Scientist: The target is phthalate dioxygenase reductase from Actinomycetes: MSSTKPETTGNGTGNKPFSVYLALSEKEYEVPADKSILKVLEEAGESVISSCQEGTCGTCETPVLSGTVDHRCRVLDDEEREANDTMMICVSRACGNRLELDM

The starting nanobody, numbered sequentially: QVQLVESGGRLVQTGGSLRLSCAASGDIDSIFMEGWFRQAPGKEREFVAAIRWKYGRPYYADSVAGRFTISRDNAKNTVALQMNSLKPEDTAIYYCAARSTGYYILEYNYWGQGTQVTVSS

Computed backbone of the complex, before any changes:
């Protein structure tokens, strides 16, 4: 999985849609290119709380059960990113088409 | 269940230092994140600092970054908050809190009773 700059389209984001599965609630959501996981879950009525929404305060950090994380936060170091067992759902995304979260 | 007990809150002068401690007991193997929140009179409870259990990575609110240090002693199952360069605006009840793995929601689901910190001018 690349830690290099994500693919860019139109001066933008390099974001691609993906799906997220919440293993404890057994629900699956589609995350479009223009929304974060956190925003999608909030709009769906899931009980989510975040302090900073910038990936710096740790309140949105969520354990990852499967799938490769495209880390976009500024706080995890290379070792933590490589471990692929946690992510900041307010900013980070998927490298592939699906993530499974411990929620 | 996880039980959290804070200690160390007291009166200190501006510019002083204070160390808070939080002892965790119970199902401590389930803890993902442990941290500190504070609530001043008439204000909303706010995040202060947190530390991830597995890797020990600390997180800080901007208002305390560079002045406060959160640390963990795994042998004693305690998390400490070292508070330096204290200001009157740091006066608050400080709460220890924890998030456990396997919970449905992104909230700190265990809370201590709070410990009062008062910073005088």
């Amino acid at each position: 999985m690349s830690s290099t700059k994500p693919e860019t389209t139109g001066n933008g984001t390099g974001n691609k849609p993906f799906s997220v599965y919440l293993a404890l609630s057994e629900k699956e959501y589609e995350v479009p290119a223009d929304k974060s996981i956190l925003k999608v879950l909030e709009e769906a009525g899931e009980s989510v709380i975040s302090s900073c929404q910038e990936g710096t305060c740790g309140t949105c950090e969520t354990p990852v059960l499967s799938g490769t994380v495209d880390h976009r936060c500024r706080v995890l170091d290379d070792e933590e990113r490589e471990a692929n067992d946690t992510m900041m759902i307010c900013v980070s995304r998927a490298c592939g088409n699906r993530l499974e979260l411990d929620m | 269940q996880v039980q959290l007990v804070e200690s160390g809150g007291r009166l200190v002068q501006t510019g002083g230092s204070l160390r808070l401690s939080c002892a965790a007991s119970g199902d401590i193997d389930s803890i993902f994140m442990e941290g500190w929140f504070r609530q001043a009179p008439g204000k909303e409870r706010e995040f202060v600092a947190a530390i991830r259990w597995k890797y020990g990575r600390p997180y800080y609110a901007d208002s305390v970054a560079g002045r406060f240090t959160i640390s963990r002693d795994n042998a004693k199952n305690t998390v400490a908050l070292q508070m330096n360069s204290l200001k009157p605006e740091d006066t608050a009840i400080y709460y220890c809190a924890a998030r456990s793995t396997g919970y449905y929601i992104l909230e700190y689901n265990y809370w201590g009773q709070g410990t009062q910190v008062t910073v005088s001018s």

Colleague: All structures and binding outcomes here are computed predictions, with nothing measured in an assay.

Scientist: The first round is I105S, in the binder's CDR3, where isoleucine rests against target S47. What happens?

Colleague: Computed binding goes up, making this the running best. Serine hydrogen-bonds to the backbone of S47, so a small polar group seems to suit this loop.

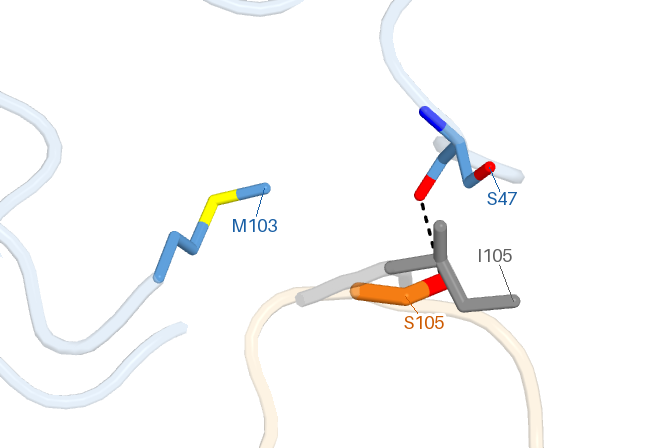
I105S beside target S47 and M103, with the old side chain gray, the new one orange and target residues blue. In every panel, a dashed line is a polar contact in that particular model; the text counts only contacts that most of the models share.

Scientist: What about F32Y in CDR1? The phenylalanine lies against target E61 and P63.

Colleague: It underperforms in silico and is dropped. Tyrosine keeps P63 and hydrogen-bonds to target T86, but loses E61. The new bond may not repay that lost packing.

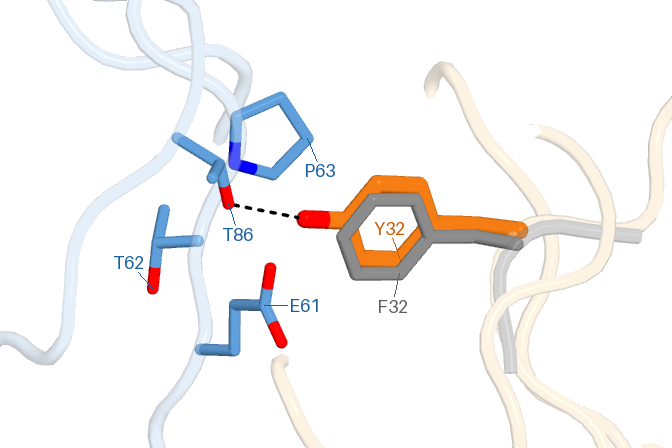
F32Y with target E61, T62, P63 and T86.

Scientist: And F32A+S105N, changing that same ring and the serine bonded to target S47?

Colleague: The pair is predicted to be severely damaging. No reliable binding pose emerges, and neither mutation can be singled out.

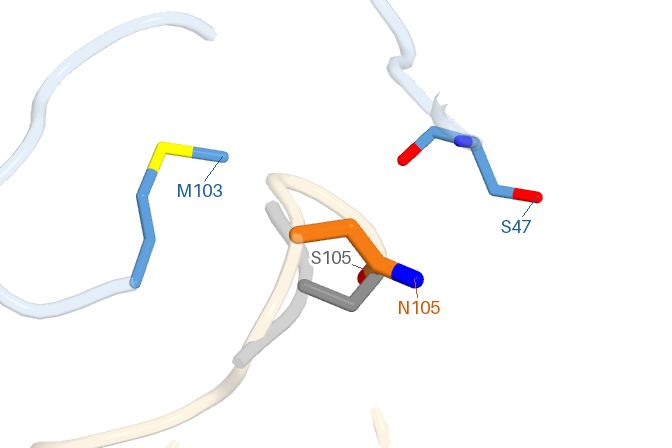
S105N with target S47 and M103.

Scientist: Next is T101Y in CDR3, where threonine only grazes target D102.

Colleague: That is predicted to boost binding greatly and becomes the running best. Tyrosine lies against target P63, while binder F32 gains target T62 and T86. Aromatic rings pack well against proline, which probably explains the benefit.

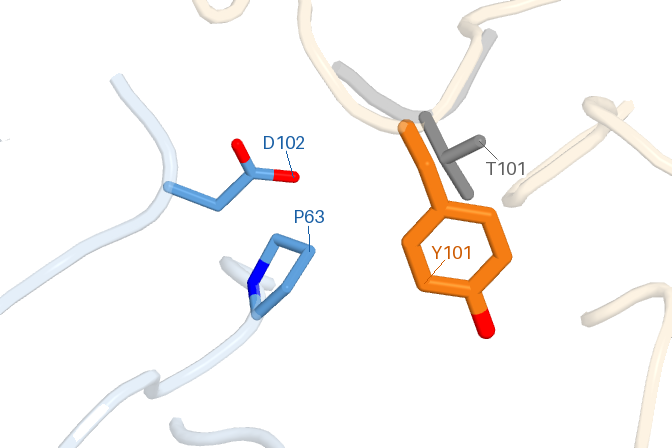
T101Y with target P63 and D102.

Scientist: How does F32N+E107G fare? F32 now covers target E61, T62, P63 and T86, while E107 in CDR3 brushes target I49.

Colleague: Computed binding falls sharply, leaving no trustworthy pose. Losing the ring is a plausible cause, but the glycine could contribute too.

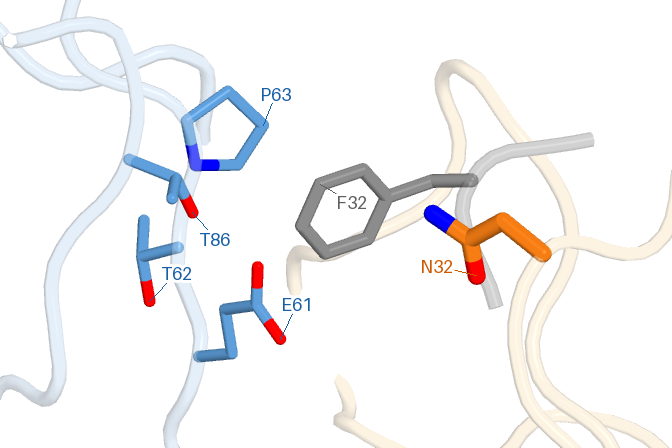
F32N with target E61, T62, P63 and T86.

Scientist: And E107H alone, replacing that glutamate at the edge of target I49?

Colleague: It is superior by the score, so it joins the running best. Histidine contacts target S47 and I49, and binder S105 adds a hydrogen bond to the S47 side chain. A ring probably suits isoleucine's nonpolar surface better than a carboxylate does.

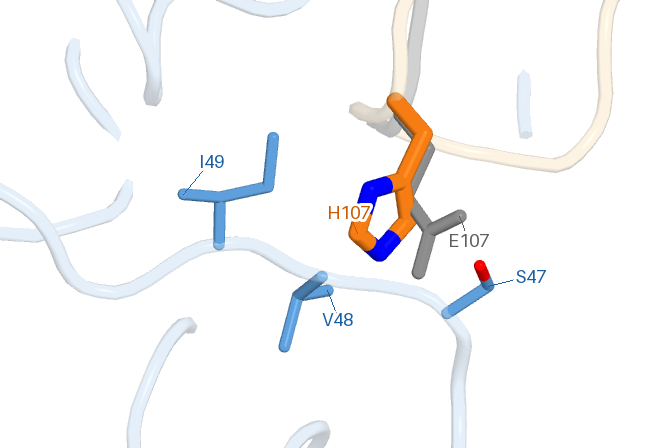
E107H with target S47, V48 and I49.

Scientist: What does F32M do to the ring's patch on target E61, T62, P63 and T86?

Colleague: It is predicted to diminish binding greatly, so phenylalanine stays. Methionine retains only E61 and P63. Hydrophobicity alone seems insufficient without the broad, flat ring.

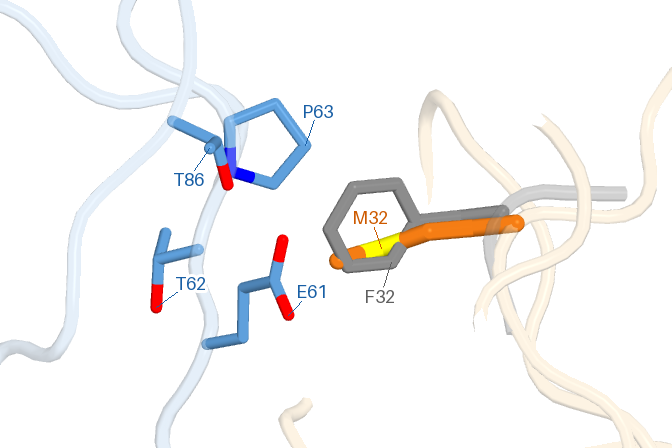
F32M with target E61, T62, P63 and T86.

Scientist: Then S105A, removing the hydroxyl from the serine bonded to target S47's backbone and side chain?

Colleague: Computed binding goes down, and serine is kept. Alanine loses those bonds and sits only loosely near target P63 and D102, suggesting the hydroxyl helps position CDR3.

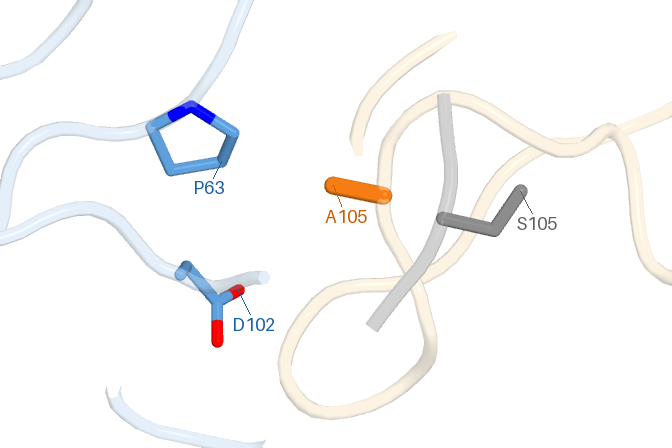
S105A with target P63 and D102, the old binder laid onto the new pose.

Scientist: How about H107Y, where histidine meets target S47 and I49?

Colleague: It is predicted to be tolerated, with no real change, so histidine remains. Tyrosine keeps both contacts and adds packing and a hydrogen bond to target V48's backbone. Binder S105 loses its bond to the S47 side chain, perhaps offsetting that gain.

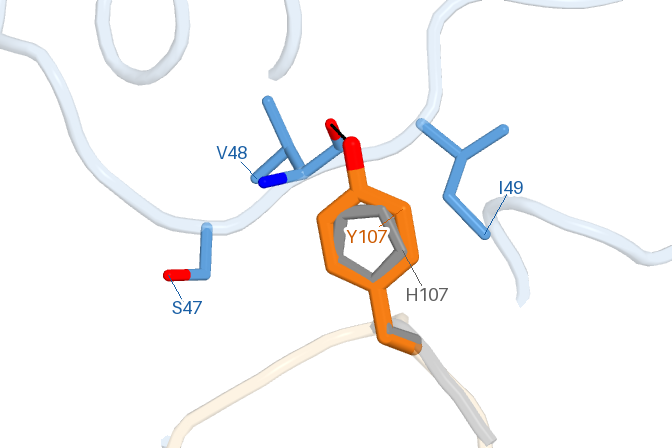
H107Y with target S47, V48 and I49.

Scientist: Now Y59F+S100T. Y59 in CDR2 touches target C57, G58, V75 and M88 and hydrogen-bonds to E61. S100 in CDR3 has no lasting target contact.

Colleague: The pair is predicted to be advantageous and becomes the running best. F59 covers target T56, C57, G58 and M88, while T100 makes no stable contact. Binder R57 gains a salt bridge to E61, giving up its bonds to target D77 and the V75 backbone. Removing the hydroxyl may make room for arginine at E61, but neither mutation is isolated.

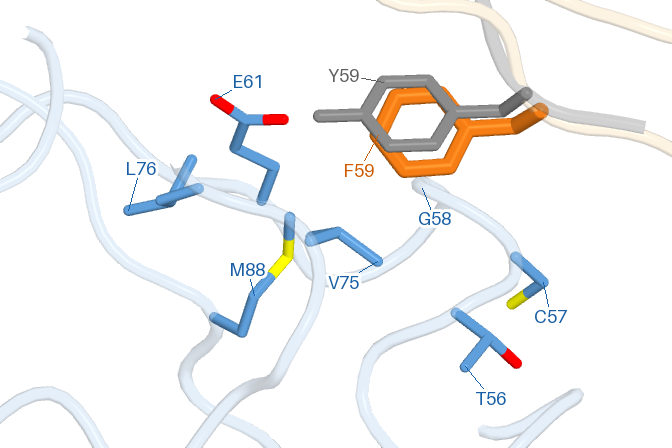
Y59F with target T56, C57, G58, E61, V75, L76 and M88.

Scientist: What of Y101R, replacing the ring against target P63?

Colleague: It is far inferior by the score and is discarded. Arginine only skims target P63 and D102. The nearby negative charge apparently cannot compensate for losing ring packing.

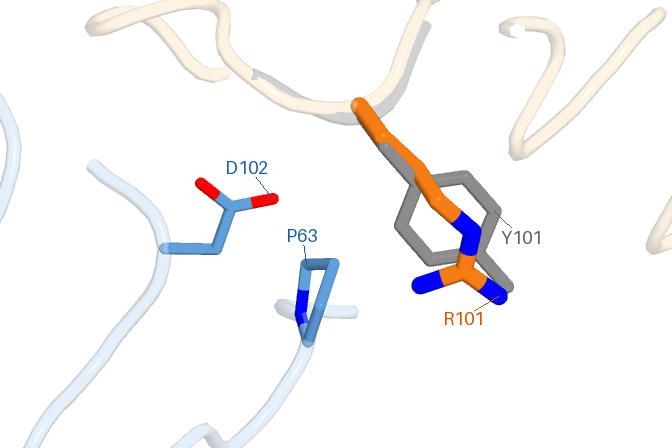
Y101R with target P63 and D102.

Scientist: Next, Y55A+G102Y. Y55 in CDR2 contacts target E80 and D85, hydrogen-bonding to the latter. The backbone of binder G102 bonds to target D102.

Colleague: This underperforms badly in silico, with no dependable pose. Lost tyrosine contacts or crowding at the glycine could be responsible, so both original residues stay.

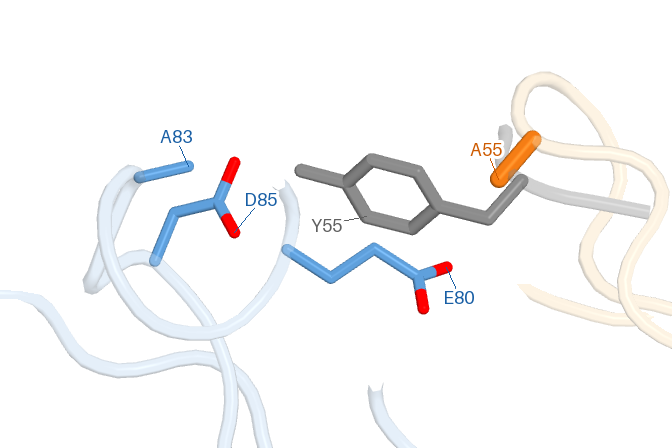
Y55A with target E80, A83 and D85.

Scientist: And Y101K, putting lysine where the ring meets target P63?

Colleague: Computed binding drops steeply. Lysine leaves P63 and hardly reaches target D102, and binder Y55 loses its packing against target D85. Again, positive charge seems a poor substitute for the ring.

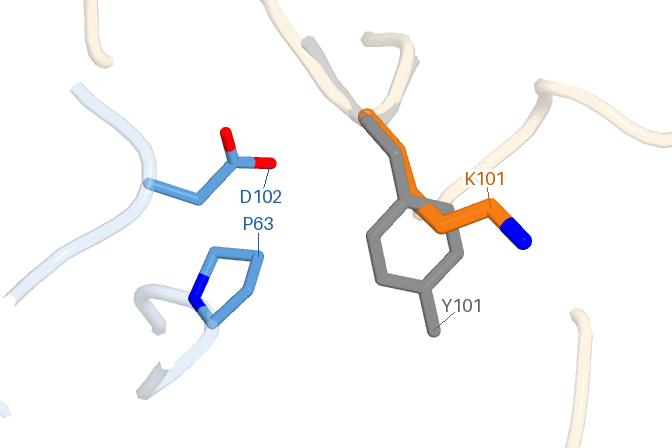
Y101K with target P63 and D102.

Scientist: What about Y104S in CDR3? That tyrosine leans on target S47.

Colleague: The outcome is essentially level by the score, and the running best keeps tyrosine. Serine contacts target L24 and M103 instead, so this ring appears dispensable.

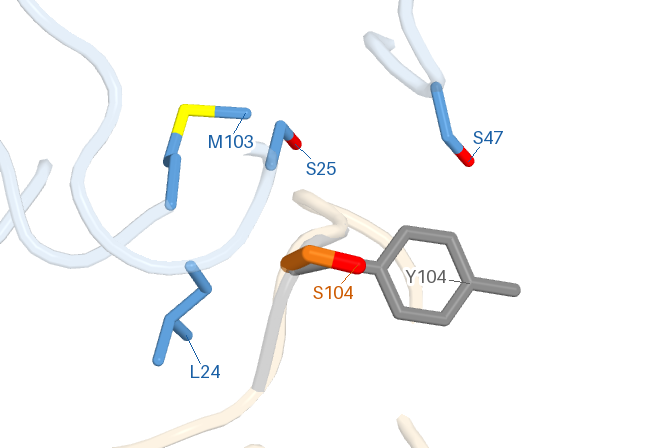
Y104S with target L24, S25, S47 and M103.

Scientist: Consider R52Y+F59W in CDR2. R52 forms a salt bridge with target E61, and F59 covers target T56, C57, G58 and M88.

Colleague: Together they are predicted to be very damaging and are rejected. Y52 touches target E61 and T86 without the salt bridge. W59 adds target G55 and V75, but binder F32 loses E61 and T62. Lost charge pairing or added bulk could be the cause.

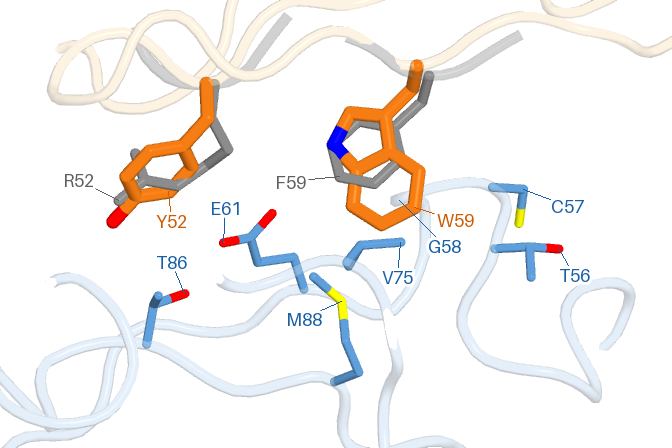
R52Y+F59W with target T56, C57, G58, E61, V75, T86 and M88.

Scientist: How does Y101S do, keeping a hydroxyl where tyrosine meets target P63?

Colleague: It is predicted to diminish binding severely. Serine loses P63 and makes only faint contact with target D102. Like the original threonine, it suggests that a hydroxyl without the ring is insufficient.

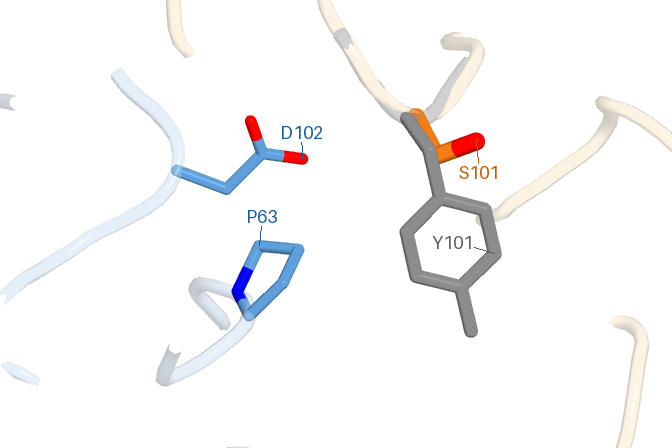
Y101S with target P63 and D102.

Scientist: And R57Y in CDR2? The arginine forms salt bridges with target E61 and E80 and lies along V75 and L76.

Colleague: It is far inferior by the score, so arginine stays. Tyrosine retains only V75, probably leaving this acidic patch short of a positive partner.

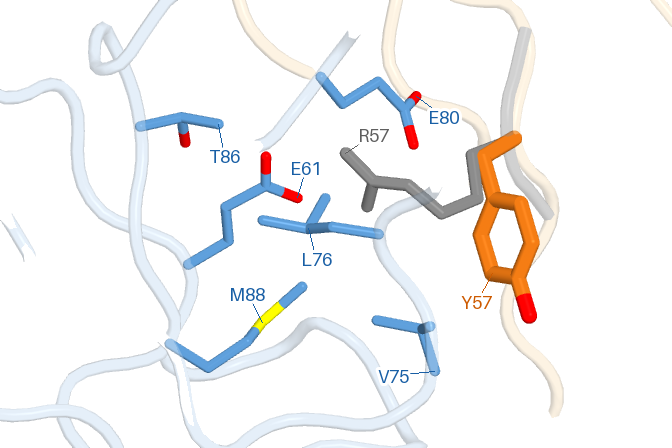
R57Y with target E61, V75, L76, E80, T86 and M88.

Scientist: Which design is best overall?

Colleague: The one carrying Y59F+S100T+T101Y+I105S+H107 in place of E107. It far outperforms the start in silico, with a confidently modelled interface: QVQLVESGGRLVQTGGSLRLSCAASGDIDSIFMEGWFRQAPGKEREFVAAIRWKYGRPFYADSVAGRFTISRDNAKNTVALQMNSLKPEDTAIYYCAARTYGYYSLHYNYWGQGTQVTVSS

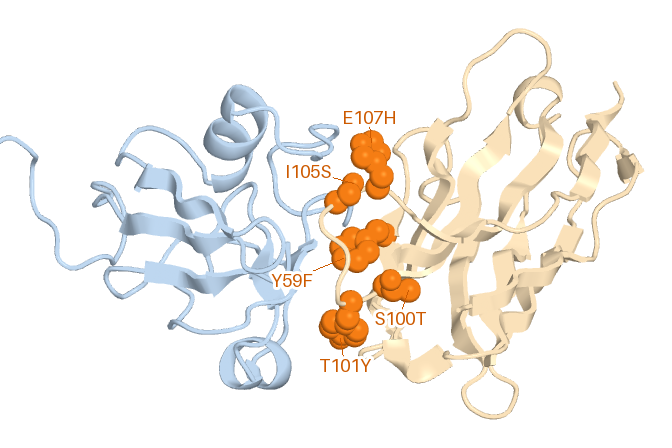
The final complex, with the target pale blue, the binder pale orange and side chains differing from the start as orange spheres.

Scientist: So what does this target want from a binder?

Colleague: The predictions favor aromatic rings around target P63: phenylalanine at binder 32 and tyrosine at 101. They also favor positive charge facing the target's acids, most clearly binder R57 between E61 and E80. Binder R52 pairs with target E61, and K54 and Y55 engage target D85, though their contributions are not isolated. Binder F59 covers target T56 to G58 and M88, with its benefit seen only alongside T100.

Along target S47 to I49, the predictions favor serine at binder 105 for hydrogen bonding and histidine or tyrosine at 107, beside the nonpolar contacts of binder L106. Position 104 appears more forgiving. They argue against replacing F32, even with tyrosine or methionine, putting basic or small residues at 101, removing the hydroxyl at 105, or losing the arginine at 57.